Minibinder variants against Paenibacillus sigma-70 region 2

The target is sigma-70 region 2 from Paenibacillus: MNGTTALHDTVSLLRGVEHYCFQVAYYLLGNDLDAAEAGKHALLALARDRRFLNGGEDERKRLAKSAAIACAMKRAGAETATQKSG

The starting binder is: SLYEELEKIKEEILAENDLDKILDLIFELIAVVAFAFLREVRETISKNPGMSGEEKAELKAKLHKKYRKISDRFMKEIFKKLEEKFKRLASQ

Computed backbone of the complex, before any changes:
Amino acid sequence: MNGTTALHDTVSLLRGVEHYCFQVAYYLLGNDLDAAEAGKHALLALARDRRFLNGGEDERKRLAKSAAIACAMKRAGAETATQKSG
Amino acid sequence: SLYEELEKIKEEILAENDLDKILDLIFELIAVVAFAFLREVRETISKNPGMSGEEKAELKAKLHKKYRKISDRFMKEIFKKLEEKFKRLASQ
């Protein structure tokens, strides 16, 4: 059963780190729009990460912090490099 | 308003058939609630600069519970309706 059962289970795990991911992204980016985008991207990456899905609570939190930092850094760099097209 | 934005995203989720797009929209809904929570925490602390660490922790727990109830209500309806929808599609 791959459909809504897998989706429900995945979302349930990610809700355990949701505020953490957005808080980390906000701390690094300083505004709601960029932080929301980076945080969403981090959650999507974690949803496809078997280590997150199969890990314990400590491993999930570590992975969530790393994903949020990586996505925030990528967004900050992409904004600087590609801002000219508006 | 928060409720209007969440209702809009919920309707987009229920209209969508692609599970990857549904997941993206679910995280958009989660982000909207998370930032409503984080903003209220920041604003309350800013207006009460004398708050102790314990008082801040109690505020965060109270507001977390408030906003978790909001998102839980939306998730319950969303998954109930998604399960009904995909069960019908699977029976074809």
């Amino acid at each position: 059963m791959n459909g809504t059962t897998a989706l429900h289970d995945t979302v349930s795990l990610l809700r355990g780190v949701e505020h953490y991911c957005f808080q980390v992204a906000y701390y690094l980016l300083g505004n709601d729009l960029d932080a929301a985008e980076a945080g969403k991207h981090a959650l999507l990456a974690l949803a496809r990460d078997r280590r997150f899905l199969n890990g314990g609570e400590d491993e999930r939190k570590r992975l969530a912090k790393s994903a949020a930092i990586a996505c925030a850094m990528k967004r900050a760099g992409a904004e600087t490099a590609t801002q000219k097209s508006g | 308003s928060l409720y209007e934005e969440l209702e809009k995203i919920k309707e987009e989720i229920l209209a969508e058939n692609d599970l990857d797009k549904i997941l993206d929209l679910i995280f958009e809904l989660i982000a909207v609630v998370a930032f409503a929570f984080l903003r209220e925490v920041r604003e309350t602390i800013s207006k009460n600069p004398g708050m102790s660490g314990e008082e801040k922790a109690e505020l965060k727990a109270k507001l977390h519970k408030k906003y978790r109830k909001i998102s839980d209500r939306f998730m319950k309806e969303i998954f109930k309706k998604l399960e009904e929808k995909f069960k019908r599609l699977a029976s074809q």

Every structure and outcome here is a computed prediction, and none has been measured in an experiment.

1. The starting binder is our first working design, and its E83, in helix 3, only grazes target T4. Might E83Y weaken predicted binding? Yes, it does, so E83 stays. The tyrosine reaches target M1, T4 and T5, but binder L23 loses target L44 and binder F35 loses target F22 and Y26. Those losses may outweigh the gain at the edge.

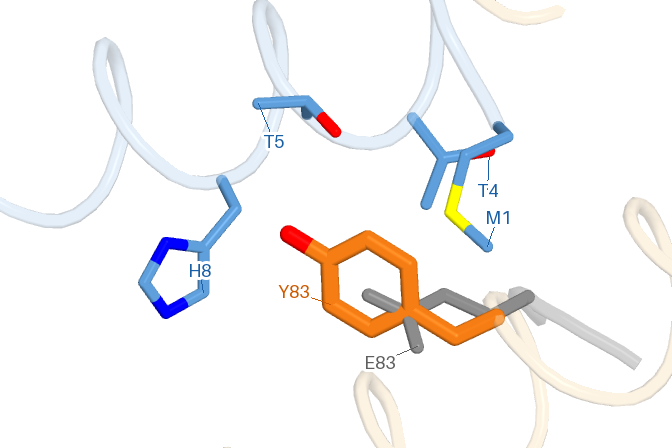
E83Y near target M1, T4, T5 and H8, with the old side chain gray, the new one orange and target residues blue. Each close-up shows one of several predicted models, with close polar atoms joined by dashes; some don't hold up in repeat predictions, and the text doesn't count them.

2. Binder I30, in helix 2, rests against target E18. Does I30K bring stronger predicted binding than the working design has? No, modelled binding weakens greatly, and I30 stays. No reliable placement of the binder emerges. Although lysine could in principle pair with glutamate, burying its charge probably costs too much.

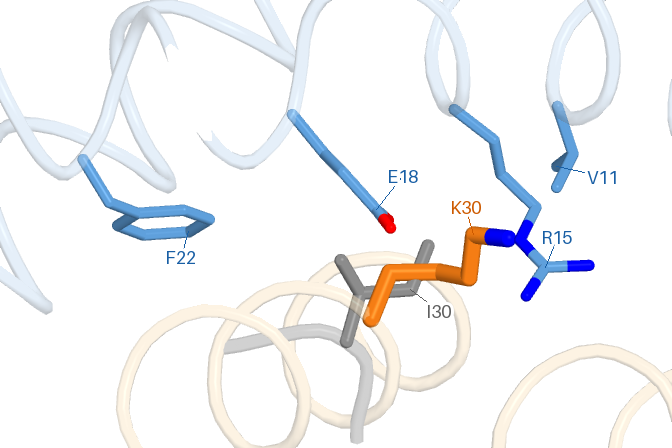
I30K, laid onto the earlier design's pose, with target V11, R15, E18 and F22.

3. Binder D72, in helix 3, forms a salt bridge with target R15. Is the binder predicted to be worse after D72W? Yes, far worse, and the mutation is dropped. The modelled complex is too uncertain to read contacts from. Tryptophan removes the negative charge and adds bulk, and either could be responsible.

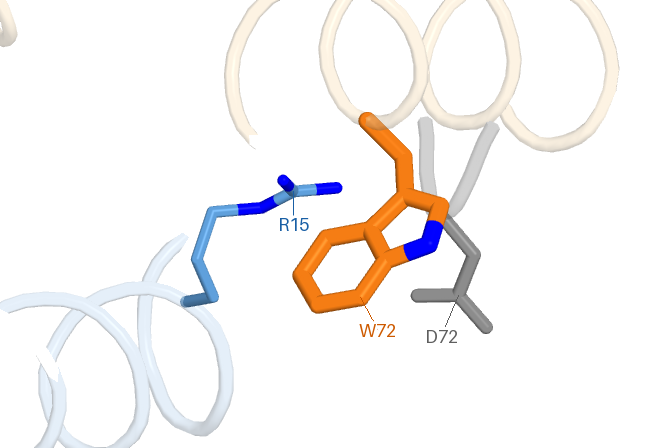
D72W beside target R15.

4. Binder F79, in helix 3, lies against target L7, H8 and V11. Suppose you need predicted binding at least as good as the working design's: does F79Q clear that bar? No, it falls far short, so F79 remains. The variant has no dependable pose, probably because polar glutamine cannot replace an aromatic ring on this largely nonpolar patch.

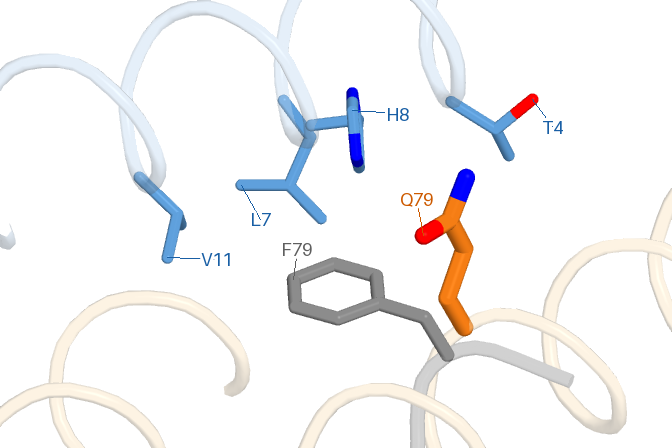
F79Q with target T4, L7, H8 and V11.

5. Return to binder I30 and its contact with target E18. Would I30R make a weaker binder in the model? Yes, a much weaker one, with no trustworthy pose, and isoleucine stays again. Arginine and lysine fare alike, which suggests that this site suits a compact hydrophobic side chain better than a long, positive one.

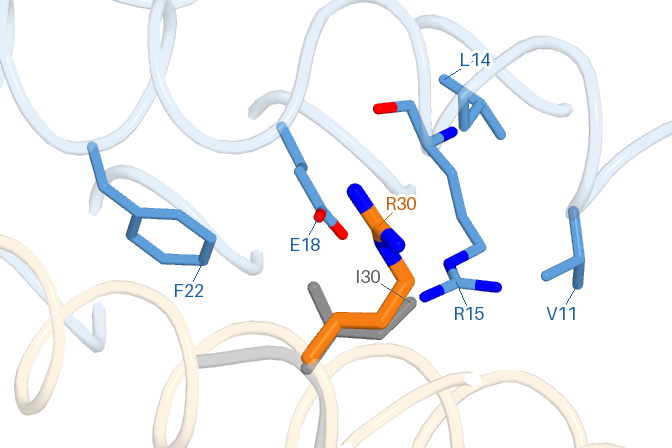
I30R, laid onto the earlier design's pose, with target V11, L14, R15, E18 and F22.

6. Binder D72 still pairs with target R15. Does D72L strengthen predicted binding? No, it weakens it sharply, and D72 is retained. The binder's placement is again uncertain. Leucine is much smaller than tryptophan, so the lost salt bridge is a likelier common cause than bulk.

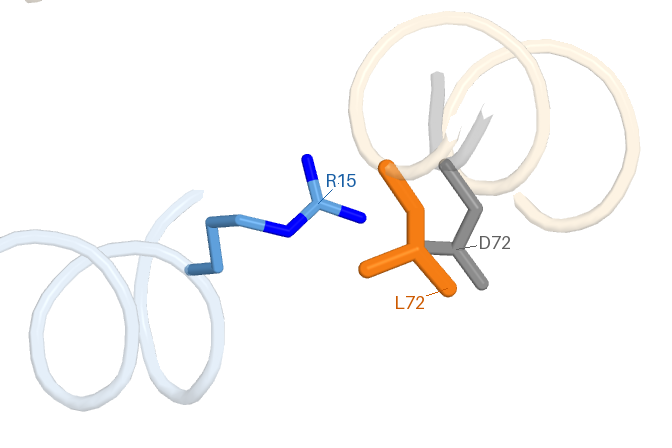
D72L beside target R15.

7. Binder D24, in helix 2, makes only glancing contact with target L44. Is D24V predicted to bind worse than the working design? No, it is predicted to bind far better, and D24V is carried forward. Valine settles against L44. The likely benefit is that a nonpolar group now covers the leucine, replacing a charge that is costly to shield from water.

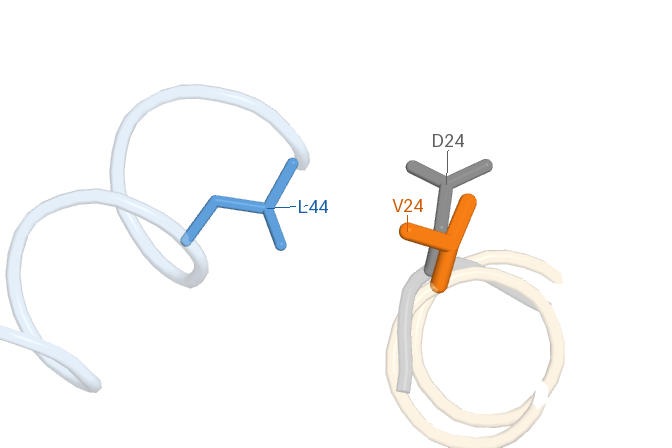
D24V beside target L44.

8. Binder A34, in helix 2, sits against target F22. Does A34L at least equal the new working design in predicted binding? No, it falls well short, so A34 stays. Leucine meets target A36 instead. Some contacts appear elsewhere, but binder A31 and F35 also lose F22, and binder V24 loses target L44. The larger side chain seems to push the helix out of its close fit.

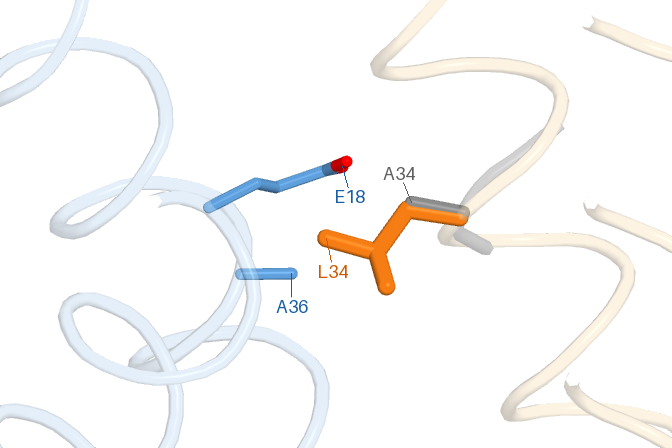
A34L with target E18 and A36, the old binder laid onto the new pose.

9. Binder E83 still just brushes target T4. Might E83K weaken predicted binding? It comes out no weaker, just equivalent, and E83 is kept. Lysine touches T4 as lightly as glutamate does, so charge appears to matter little at this edge.

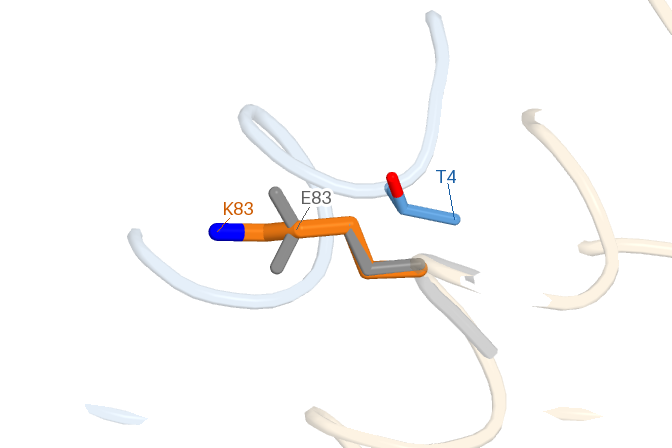
E83K beside target T4.

10. Binder F35, in helix 2, contacts target F22, Y26, D32, A35 and A36. Does F35R bring stronger binding in the model? Yes, stronger binding is predicted, and F35R joins D24V in the working design. Arginine lies along target D32, L33 and A36 and forms a salt bridge with D32. That pairing plausibly helps, though other contacts shift too: binder F27 gains target V11, and binder I30 trades target E18 for R15 and F22.

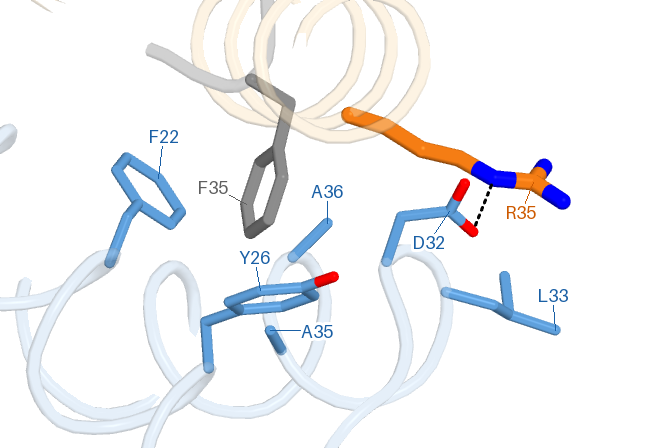
F35R with target F22, Y26, D32, L33, A35 and A36.

11. Binder R39, a turn further along helix 2, also forms a salt bridge with target D32. Is predicted binding worse after R39K? No, it is about the same, and R39 stays. Lysine hardly reaches D32, but binder R35 and R42 already pair with that aspartate, which may make this bridge dispensable.

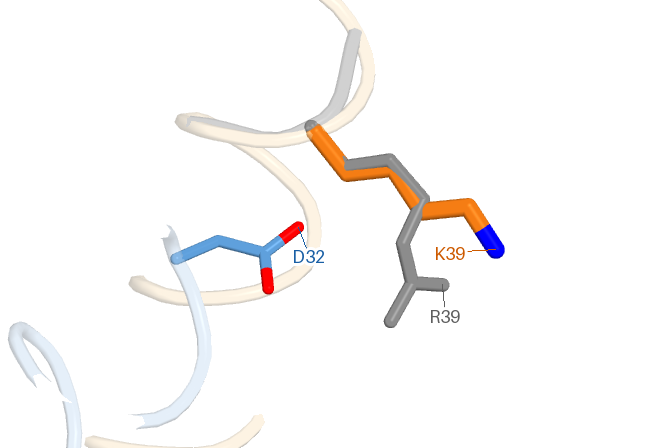
R39K beside target D32.

12. Binder I22, in helix 2, leans on target L7. Does I22V meet the standard of the working design? Yes, it matches it in predicted binding, though without a gain I22 is kept. Valine preserves the contact with L7, so isoleucine's extra carbon seems to add little.

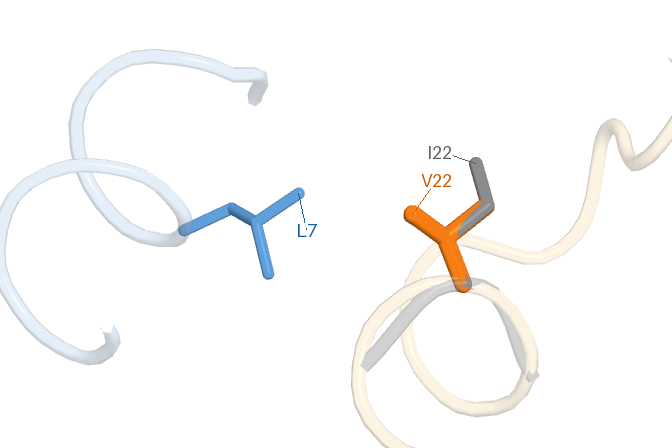
I22V beside target L7.

13. Binder F27, in helix 2, nestles among target V11, L14, L43 and L44. Would you expect F27I to make a weaker binder? It is predicted to be equivalent, and F27 remains. Isoleucine keeps target L14, L43 and L44 and exchanges V11 for K40. This patch apparently accepts hydrophobic bulk with or without a ring.

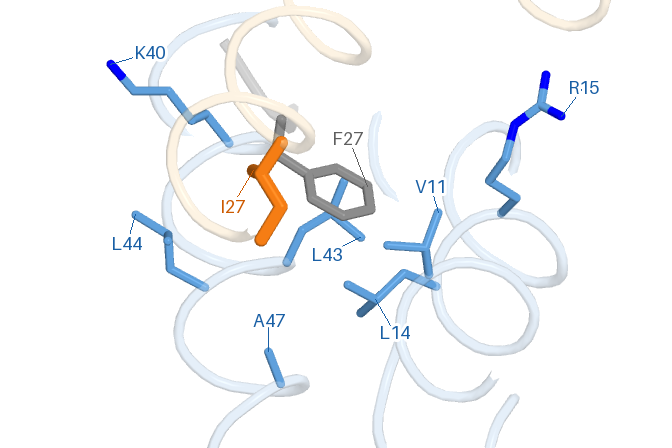
F27I with target V11, L14, R15, K40, L43, L44 and A47.

14. Binder S71, in helix 3, makes a hydrogen bond to target R15. Does S71D strengthen predicted binding? No, it weakens it, so S71 stays. Aspartate forms a salt bridge with R15 but also sits close to the negative target E18. That repulsion may outweigh the bridge, and binder V24 and F27 also lose target L44 and V11, respectively.

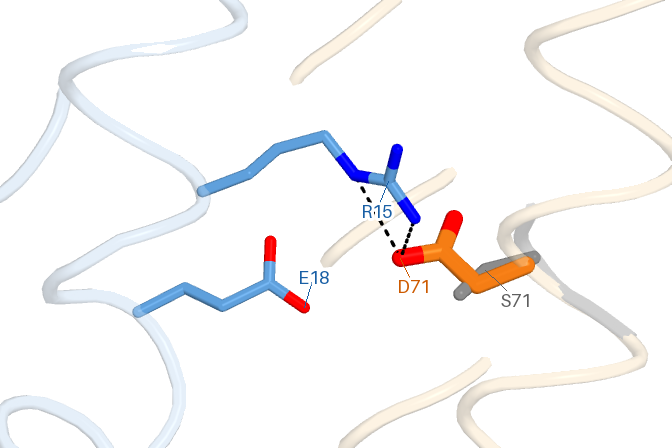
S71D with target R15 and E18.

15. Binder L19, early in helix 2, touches target G3. Is L19V a worse binder in the model? No, it is predicted to bind about as well, and L19 is retained. Valine contacts target M1 instead, and one peripheral contact seems to serve as well as the other.

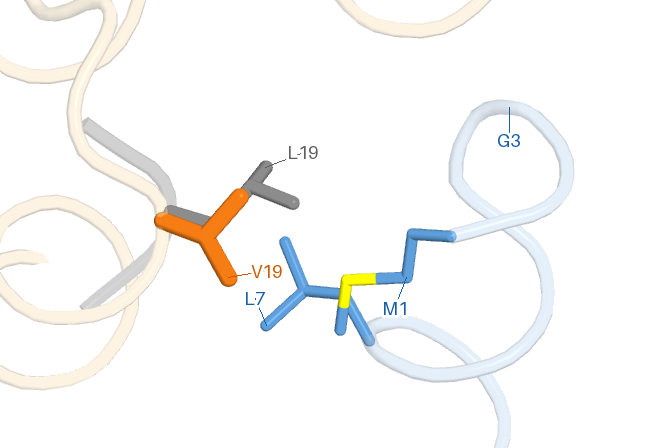
L19V with target M1, G3 and L7.

16. Binder R35 lies against target L33 and A36 and pairs with target D32. Does R35P hold predicted binding at least level with the working design? No, it falls short, and R35 stays. Proline touches target F22 and A36, but the salt bridge is gone and binder L38 loses target Y26. The missing charge probably matters, and proline may also strain the helix.

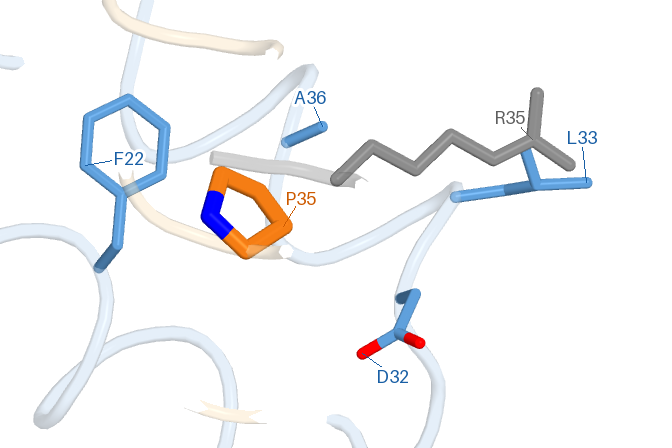
R35P with target F22, D32, L33 and A36.

The best design overall carries D24V/F35R, has a confidently modelled interface and is predicted to bind far better than the start: SLYEELEKIKEEILAENDLDKILVLIFELIAVVARAFLREVRETISKNPGMSGEEKAELKAKLHKKYRKISDRFMKEIFKKLEEKFKRLASQ

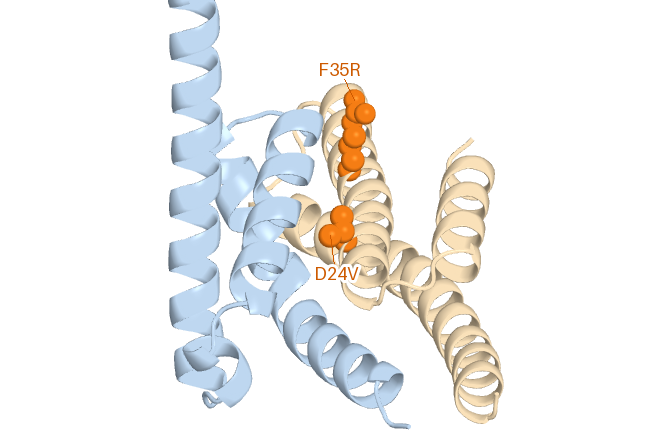
The whole final complex, with the target pale blue, the binder pale orange and the side chains changed by D24V/F35R as orange spheres.

What does this target want from a binder? The predictions favor nonpolar cover for target L7, V11, L14, L43 and L44. Binder V24 suits L44 much better than aspartate does, position 27 takes phenylalanine or isoleucine, and F79 is strongly preferred to glutamine. Near target F22, they favor hydrophobic isoleucine at binder position 30 and small alanine at 34.

They also favor well-placed charge pairs: binder D72 with target R15, supported by neutral binder S71, and binder R35 with target D32. Conservative mutations at binder positions 19, 22 and 39 make little predicted difference, as does lysine at 83.

On the binder, the predictions argue against a positive charge at 30, added bulk at 34, proline at 35, a negative charge at 71, a hydrophobic replacement at 72 and tyrosine at 83. A new contact is best judged together with the charges around it and the packing lost elsewhere.